Editing a nanobody against a beta/gamma crystallin domain protein

The target was a Streptomyces killer toxin-like beta/gamma crystallin domain-containing protein from Streptosporangiaceae.

Target sequence: MAAAALAVGAGVTVLPAAPAWAANSECTVQNFWTTCSTGNLSAVNGWIEVTTFESYIGNPLCDASEIRWKVVDATNGHVVGRGTGATNRWRISGLTNSYYGRLDNCPRMTIRIHNS

Starting nanobody, numbered sequentially along the chain: DVQLVESGGGLVQPGGSLRLSCAASGRTVSTQTTGWFRQAPGKEREFVVAINRNGITYDAVSLEGRFTISRDNAKNTVYLQINSLRPEDTAVYYCASAGDADPYFSPGERDFDYWGQGTLVTVSS

Predicted structure:
Amino acid sequence: MAAAALAVGAGVTVLPAAPAWAANSECTVQNFWTTCSTGNLSAVNGWIEVTTFESYIGNPLCDASEIRWKVVDATNGHVVGRGTGATNRWRISGLTNSYYGRLDNCPRMTIRIHNS
Amino acid sequence: DVQLVESGGGLVQPGGSLRLSCAASGRTVSTQTTGWFRQAPGKEREFVVAINRNGITYDAVSLEGRFTISRDNAKNTVYLQINSLRPEDTAVYYCASAGDADPYFSPGERDFDYWGQGTLVTVSS
Repeated sequence: MAAAALAVGAGVTVLPAAPAWAANSECTVQNFWTTCSTGNLSAVNGWIEVTTFESYIGNPLCDASEIRWKVVDATNGHVVGRGTGATNRWRISGLTNSYYGRLDNCPRMTIRIHNS
Repeated sequence: DVQLVESGGGLVQPGGSLRLSCAASGRTVSTQTTGWFRQAPGKEREFVVAINRNGITYDAVSLEGRFTISRDNAKNTVYLQINSLRPEDTAVYYCASAGDADPYFSPGERDFDYWGQGTLVTVSS
């Protein structure tokens, strides 16, 4: 929740609280669904890191190699990274905006993004 | 014809630094994604770092930021700066170019369709 922070004293104005900046955001594609998107994260340090993985071993609905993932600039819709398969944690640098991760095509797979 | 020619490999001491070069022809480093991979003896080739046409870079977090990619568009050349070298960095380093001029990057090996011959980096104790 953003809160106003007012200057407290003689008639202090409280300004809205800074947006809660999560260190990461993730989503897991539900059974019988094929897509999910994370929440947005600001690239506060100039980068977003991304990991994709199988949510549990032996997924009968989809193989980890079939994951399609992307990281999208939420302010303009531009894709800044994409790939297939489960990934180790990768850093995408040179970023200035707010971003979300998205999985397509595979239930029970997870994408996690980090800004710190 | 696409050619990628790596250079700058050699023998270095642990803790040292090395800069590798990848001179490209037939591909334009300012409009295509160029990356570095490495293959240590007995291991599979692994992704190290890449840069796309927008200057966005991609690196494996497990490498702890010791590998920095840059490019010189006038020379059509991409560089890999390797710092704080460790014996486990001993490998053949390959420059690779992605076939699509698409603005997004895929970190998998199969999205890179042209490969250099490699340059050997040996880190001794």

Every structure and every effect on binding here was computed rather than measured.

1. The first step combined I56L in the binder's CDR2 with Y104V in its CDR3. Ile56 had rested on the target's Val80 and Leu95, and Tyr104 on its Val79. The pair was superior by the score and became the baseline. Leu56 additionally reached target Gly94, and Val104 added Gly81 and Arg82, suggesting a closer fit where glycines leave the target's backbone exposed.

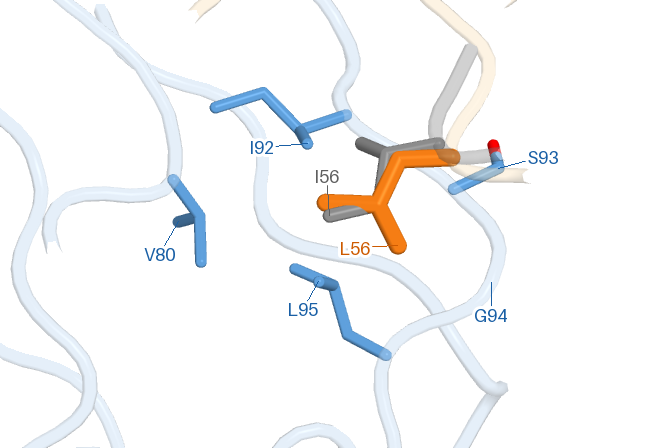
I56L is shown near target Val80, Gly94 and Leu95, with the old side chain gray, the new one orange and the target blue. Only one of the repeated predictions is pictured each time, with dashes for its possible hydrogen bonds; a bond that most other predictions lack is treated as absent in the text.

2. Next came D59Y and F105Y. Binder Asp59 and Phe105 had formed backbone hydrogen bonds with target Arg91 and Arg82, respectively. The edits were predicted to be strongly deleterious and were dropped. No reliable pose emerged, so the cause stayed uncertain, though added bulk may have disturbed the backbone pairing.

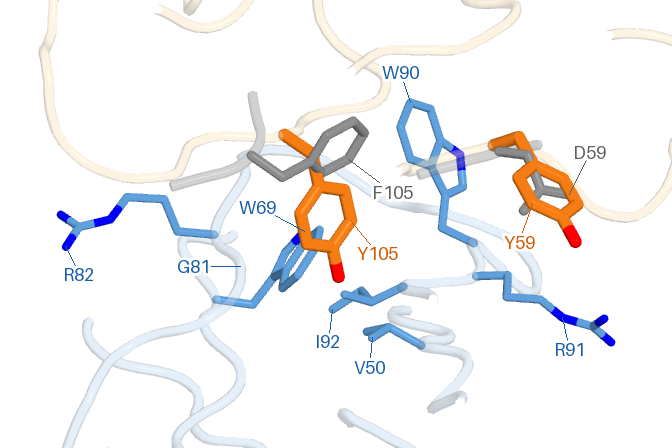
F105Y and D59Y appear with target Arg82, Trp90 and Arg91.

3. D59S changed the backbone partner of target Arg91, while S106D replaced a CDR3 serine that grazed target Arg82. This step was predicted to be neutral, and the baseline stood. Ser59 kept the backbone bond, and Asp106 only brushed the target, so neither original side chain seemed essential.

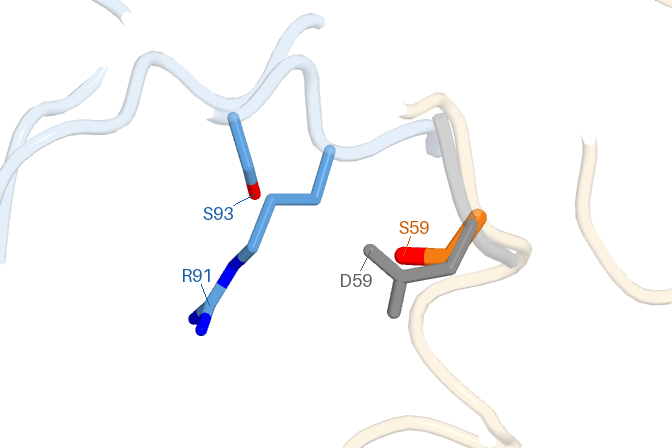
D59S is drawn beside target Arg91 and Ser93.

4. L56V and T57I altered neighbors in CDR2. Leu56 had touched target Val80, Gly94 and Leu95, and Thr57 had paired its backbone with target Ser93. The variant was far inferior by the score and could not be placed with confidence. Valine may have been too short at 56, but its effect was not isolated.

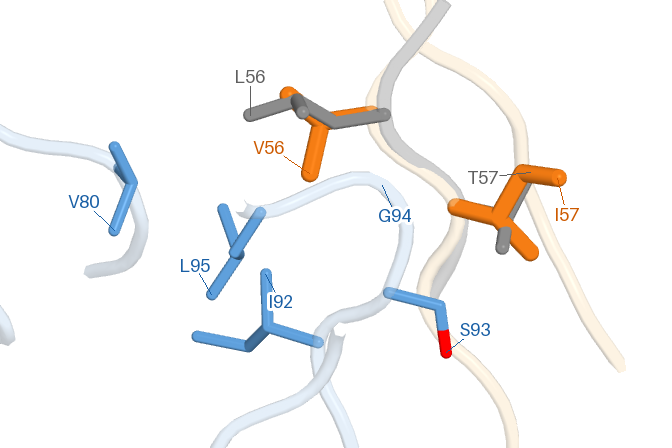
L56V and T57I are laid onto the earlier pose, near target Val80, Ser93 and Leu95.

5. T57S and D59F changed the residues whose backbones bonded to target Ser93 and Arg91. Together they were computed to be highly unfavorable, with no dependable pose. As in step 2, an aromatic ring at binder position 59 was a plausible cause.

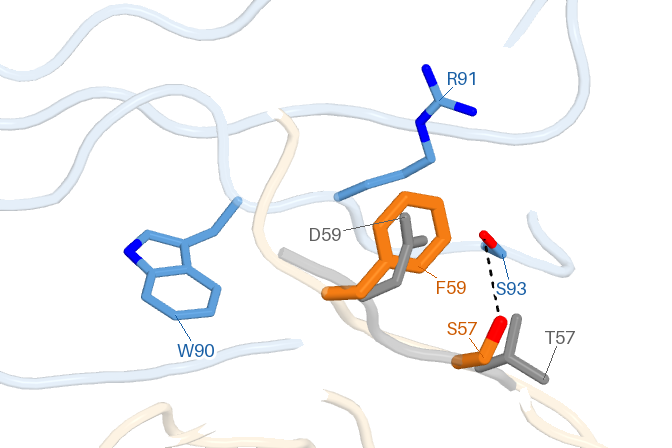
D59F and T57S are shown with target Trp90, Arg91 and Ser93.

6. Y58M replaced a CDR2 tyrosine that hydrogen-bonded to the backbone of target Val80 and leaned on Ile92. Alongside it, P103G replaced a CDR3 proline with no lasting contact. The step was predicted to be beneficial, and both edits were kept. Met58 lay against target Trp90 and Ile92, while Gly103 skimmed Val79 and Val80. Binder Leu56 lost target Val80, but binder Phe105 gained a backbone bond to it and a contact with Ile92. A flexible hydrophobic side chain, a freer loop, or both may have let CDR3 settle along the target strand.

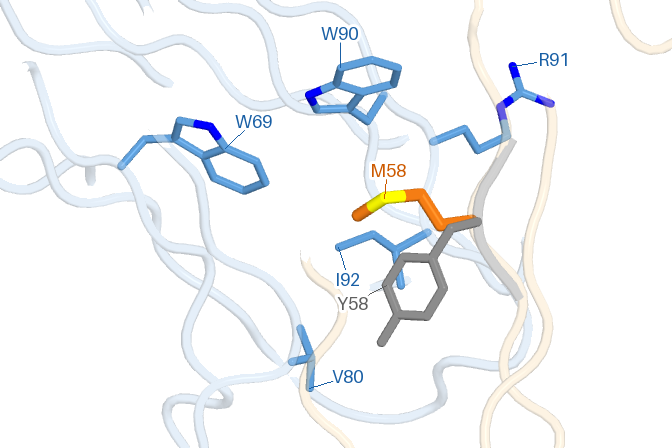
Y58M appears among target Val80, Trp90 and Ile92.

7. T57L changed the backbone partner of target Ser93, and M58Q changed the methionine lying on target Trp90 and Ile92. By the score, this design was far inferior to the baseline. It gave no trustworthy pose, but a polar amide probably suited that hydrophobic patch poorly.

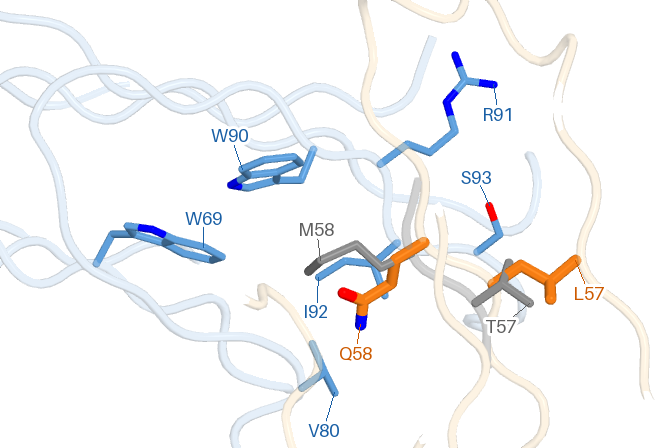
M58Q and T57L are overlaid on the earlier pose, beside target Trp90, Ile92 and Ser93.

8. T57I was paired with V104I. Thr57 had bonded to target Ser93, and Val104 had covered target Val79, Gly81 and Arg82. The combination was computed to be unfavorable. Both isoleucines preserved those contacts, and binder Leu56 regained target Val80, so the contacts did not explain the decline.

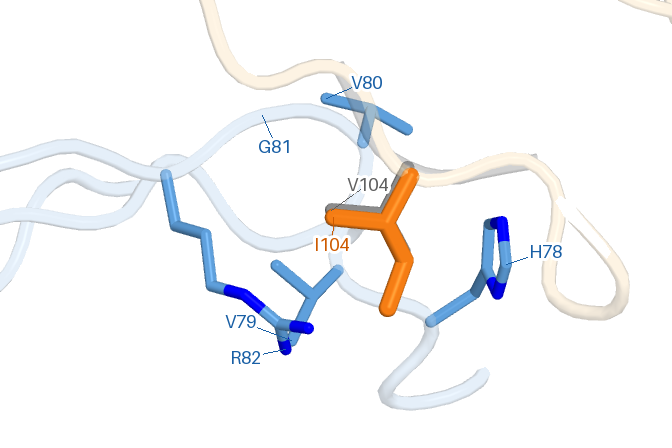
V104I is drawn against target Val79, Gly81 and Arg82.

9. F105Y and P107W both lay in CDR3. Phe105 had made backbone bonds to target Val80 and Arg82 and touched Ile92, while Pro107 had sat on target Trp69 and Trp90. The predicted effect was strongly deleterious. Trp107 bonded to the backbone of target Thr84 but left Trp69, Tyr105 lost the backbone bonds, and binder Val104 lost its packing. The larger residues apparently pried the loop off the strand.

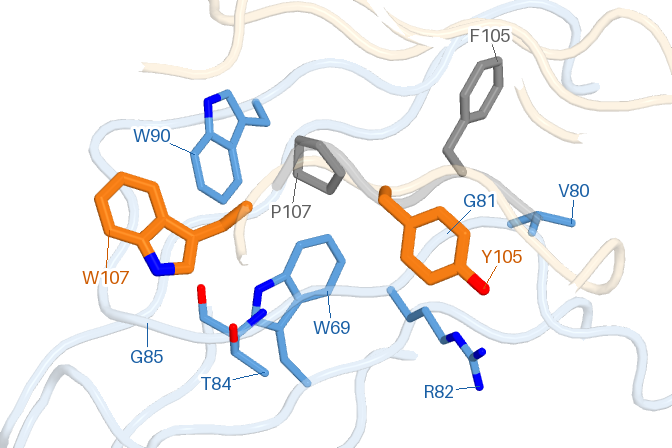
P107W and F105Y are shown near target Trp69, Arg82, Thr84 and Trp90.

10. T57E altered the partner of target Ser93, and S106T altered a serine that by then hydrogen-bonded to the backbone of target Arg82. The result was inferior by the score. Glu57 held its backbone bond, whereas Thr106 merely rested against Arg82. Either the lost hydrogen bond or the new charge could have been responsible.

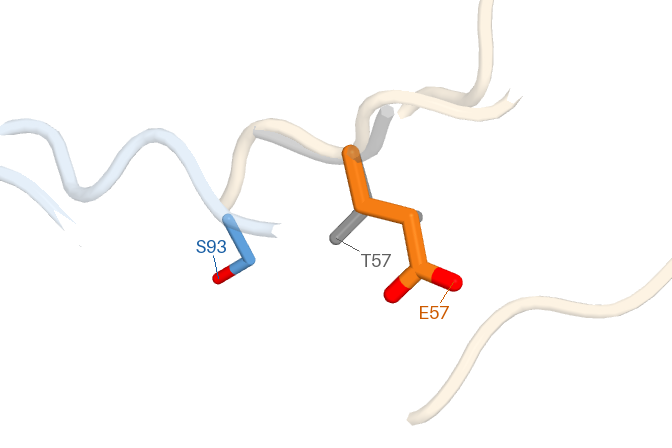
T57E appears next to target Ser93.

11. L56N replaced the leucine on target Gly94 and Leu95, and P107F the proline on target Trp69 and Trp90. This step was computed to be very unfavorable. Asn56 traded packing for a hydrogen bond to the Gly94 backbone. Phe107 touched more of the target, yet binder Phe105 lost its bond to Val80, and binder Val61 its packing on Arg91. The new contacts seemed to come at the expense of the surrounding fit.

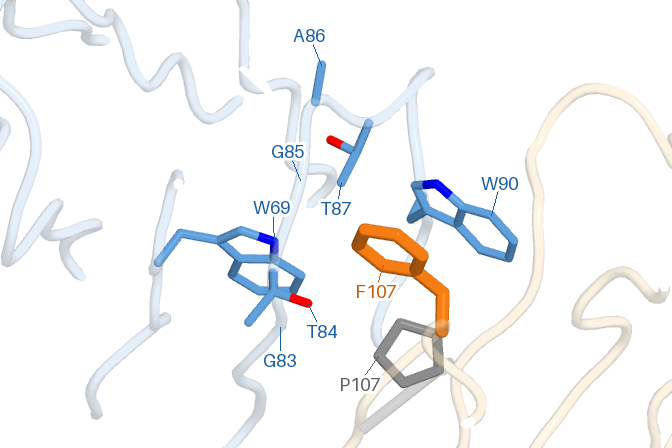
P107F is drawn with target Trp69, Thr84, Thr87 and Trp90.

12. S106Y and P107I changed the serine bonded to target Arg82 and the proline on the target's tryptophans. They were predicted to be severely deleterious. Tyr106 lay on target Arg82 and Gly83 without the hydrogen bond, Ile107 kept only Trp90, and binder Phe105 again lost its bond to Val80. That loss accompanied every replacement of Pro107, suggesting that proline held the loop in shape.

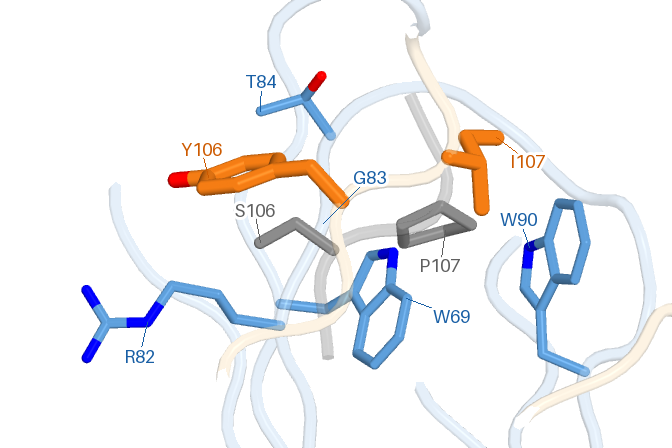
P107I and S106Y are shown by target Trp69, Arg82 and Trp90.

13. F105L came with G108D. Phe105 had paired with the backbone of target Val80 and Arg82 and touched Ile92, while Gly108 had no stable contact. Superior by the score, this design became the baseline. Leu105 kept the backbone bonds without touching Ile92. Binder Asp108 and Arg110 both hydrogen-bonded to target Thr84, and binder Leu56 regained Val80. The added polar anchoring may have helped, although neither edit was tested alone.

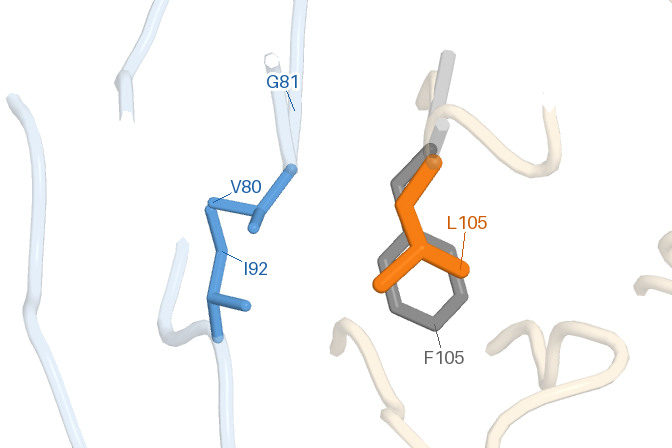
F105L appears beside target Val80, Gly81 and Ile92.

14. L56I changed the leucine on target Val80, Gly94 and Leu95, and V104I the valine on target Val79, Gly81 and Arg82. The prediction was neutral, and neither edit was kept. Ile104 matched valine's contacts, Ile56 retained only Leu95, and binder Arg110 lost its bond to target Thr84. Those losses were apparently minor or offset.

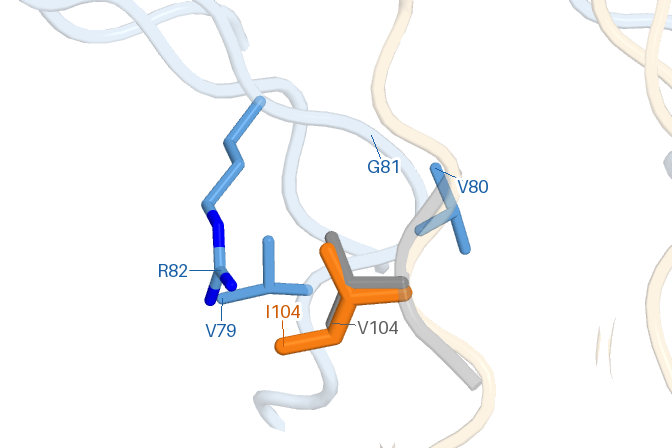
V104I is shown along target Val79, Gly81 and Arg82.

15. D59Y and the reversion L105F altered residues that bonded through their backbones, the first to target Arg91 and the second to Val80 and Arg82. The pair was computed to be strongly unfavorable. The bonds survived, Phe105 regained target Ile92, and binder Leu56 lost Val80. These shifts hardly explained so large a drop, but an aromatic residue at 59 was again involved.

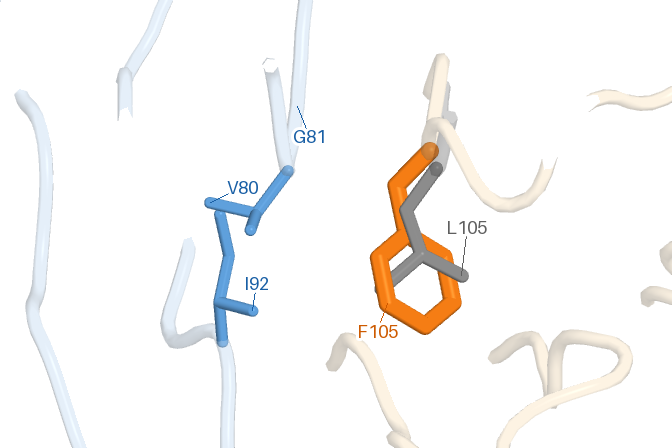
L105F is drawn near target Val80, Gly81 and Ile92.

16. T57I and D59N revisited the backbone partners of target Ser93 and Arg91. They were predicted to be neutral, leaving the baseline unchanged. Both bonds persisted, consistent with pairing that required neither threonine's hydroxyl nor aspartate's charge.

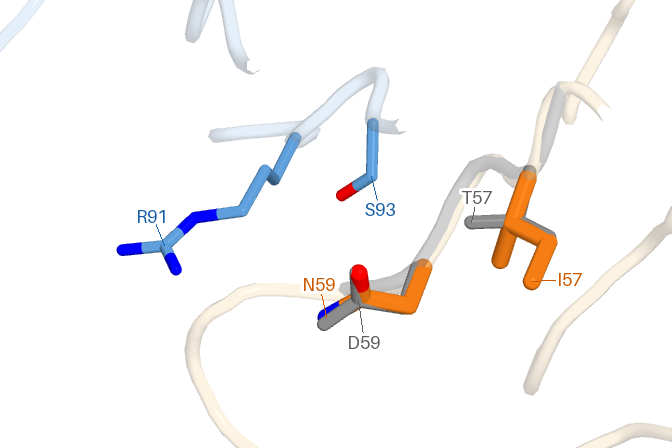
D59N and T57I appear with target Arg91 and Ser93.

17. V104L replaced the valine on target Val79, Gly81 and Arg82, and D108Y the aspartate bonded to target Thr84. The score rated this variant inferior. Leu104 missed Gly81, and Tyr108 only grazed Thr84, so poorer packing, the missing hydrogen bond, or both probably contributed.

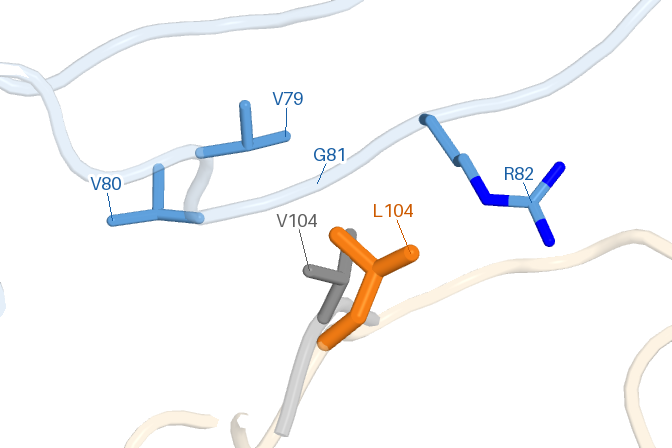
V104L is shown against target Val79, Gly81 and Arg82.

18. T57I, at the partner of target Ser93, was combined with M58E, at the methionine on target Trp90 and Ile92. The step was predicted to be highly deleterious, and no reliable pose was found. Since T57I had been tolerated in step 16, the likelier cause was a charge placed against hydrophobic side chains.

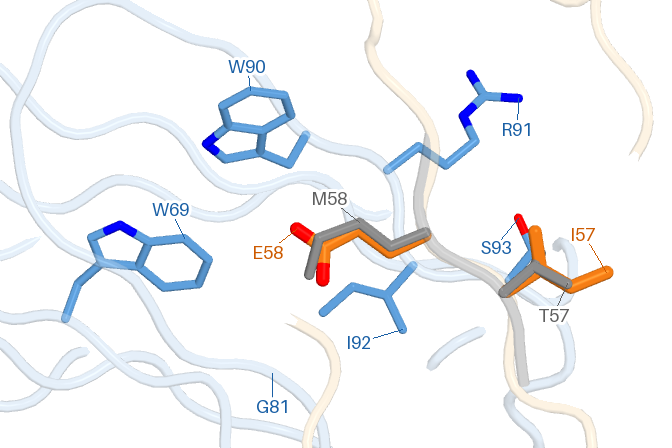
M58E and T57I are laid onto the earlier pose, near target Trp90, Ile92 and Ser93.

The best design came from step 13 and carried I56L, Y58M, P103G, Y104V, F105L and G108D. It was far superior to the start by the score, with a confidently predicted interface.

Final sequence: DVQLVESGGGLVQPGGSLRLSCAASGRTVSTQTTGWFRQAPGKEREFVVAINRNGLTMDAVSLEGRFTISRDNAKNTVYLQINSLRPEDTAVYYCASAGDADGVLSPDERDFDYWGQGTLVTVSS

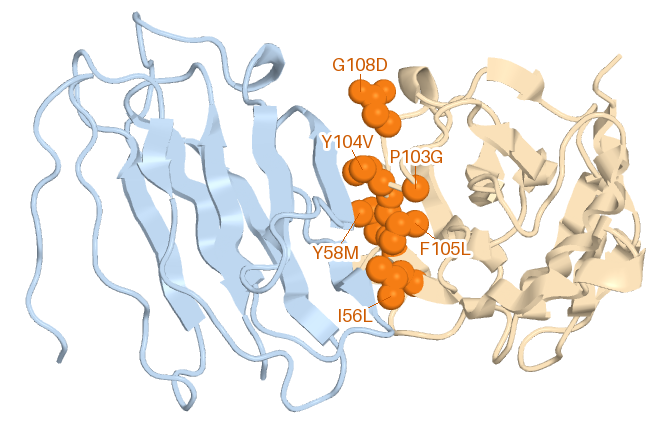
The whole final complex is shown with the target pale blue, the binder pale orange and the side chains that differ from the start as orange spheres.

The predictions favored a binder that paired its backbone with two stretches of the target. Binder Thr57, Asp59 and Val61 bonded to target Ser93, Arg91 and Arg89, and binder Leu105 to target Val80 and Arg82. Around those bonds, they favored hydrophobic side chains of moderate size: Leu56 by target Leu95, Met58 on Trp90 and Ile92, Val104 over Gly81, and Pro107 on Trp69 and Trp90. The binder's framework added Phe47, Ala60 and Val61 around Trp90. In CDR3, the preferred design had a flexible Gly103, hydrogen bonds from Asp108 and Arg110 to target Thr84, and a salt bridge from Asp100 to target Arg82. Small polar residues appeared to suit binder positions 59 and 106.

The predictions disfavored designs with an aromatic residue at binder position 59, a polar or charged one at 58, valine or asparagine at 56, tyrosine at 105, or a bulky replacement for Pro107. Because the edits came in pairs, these remained inferences about individual positions. Overall, the modelled target rewarded new contacts only when the backbone pairing stayed intact.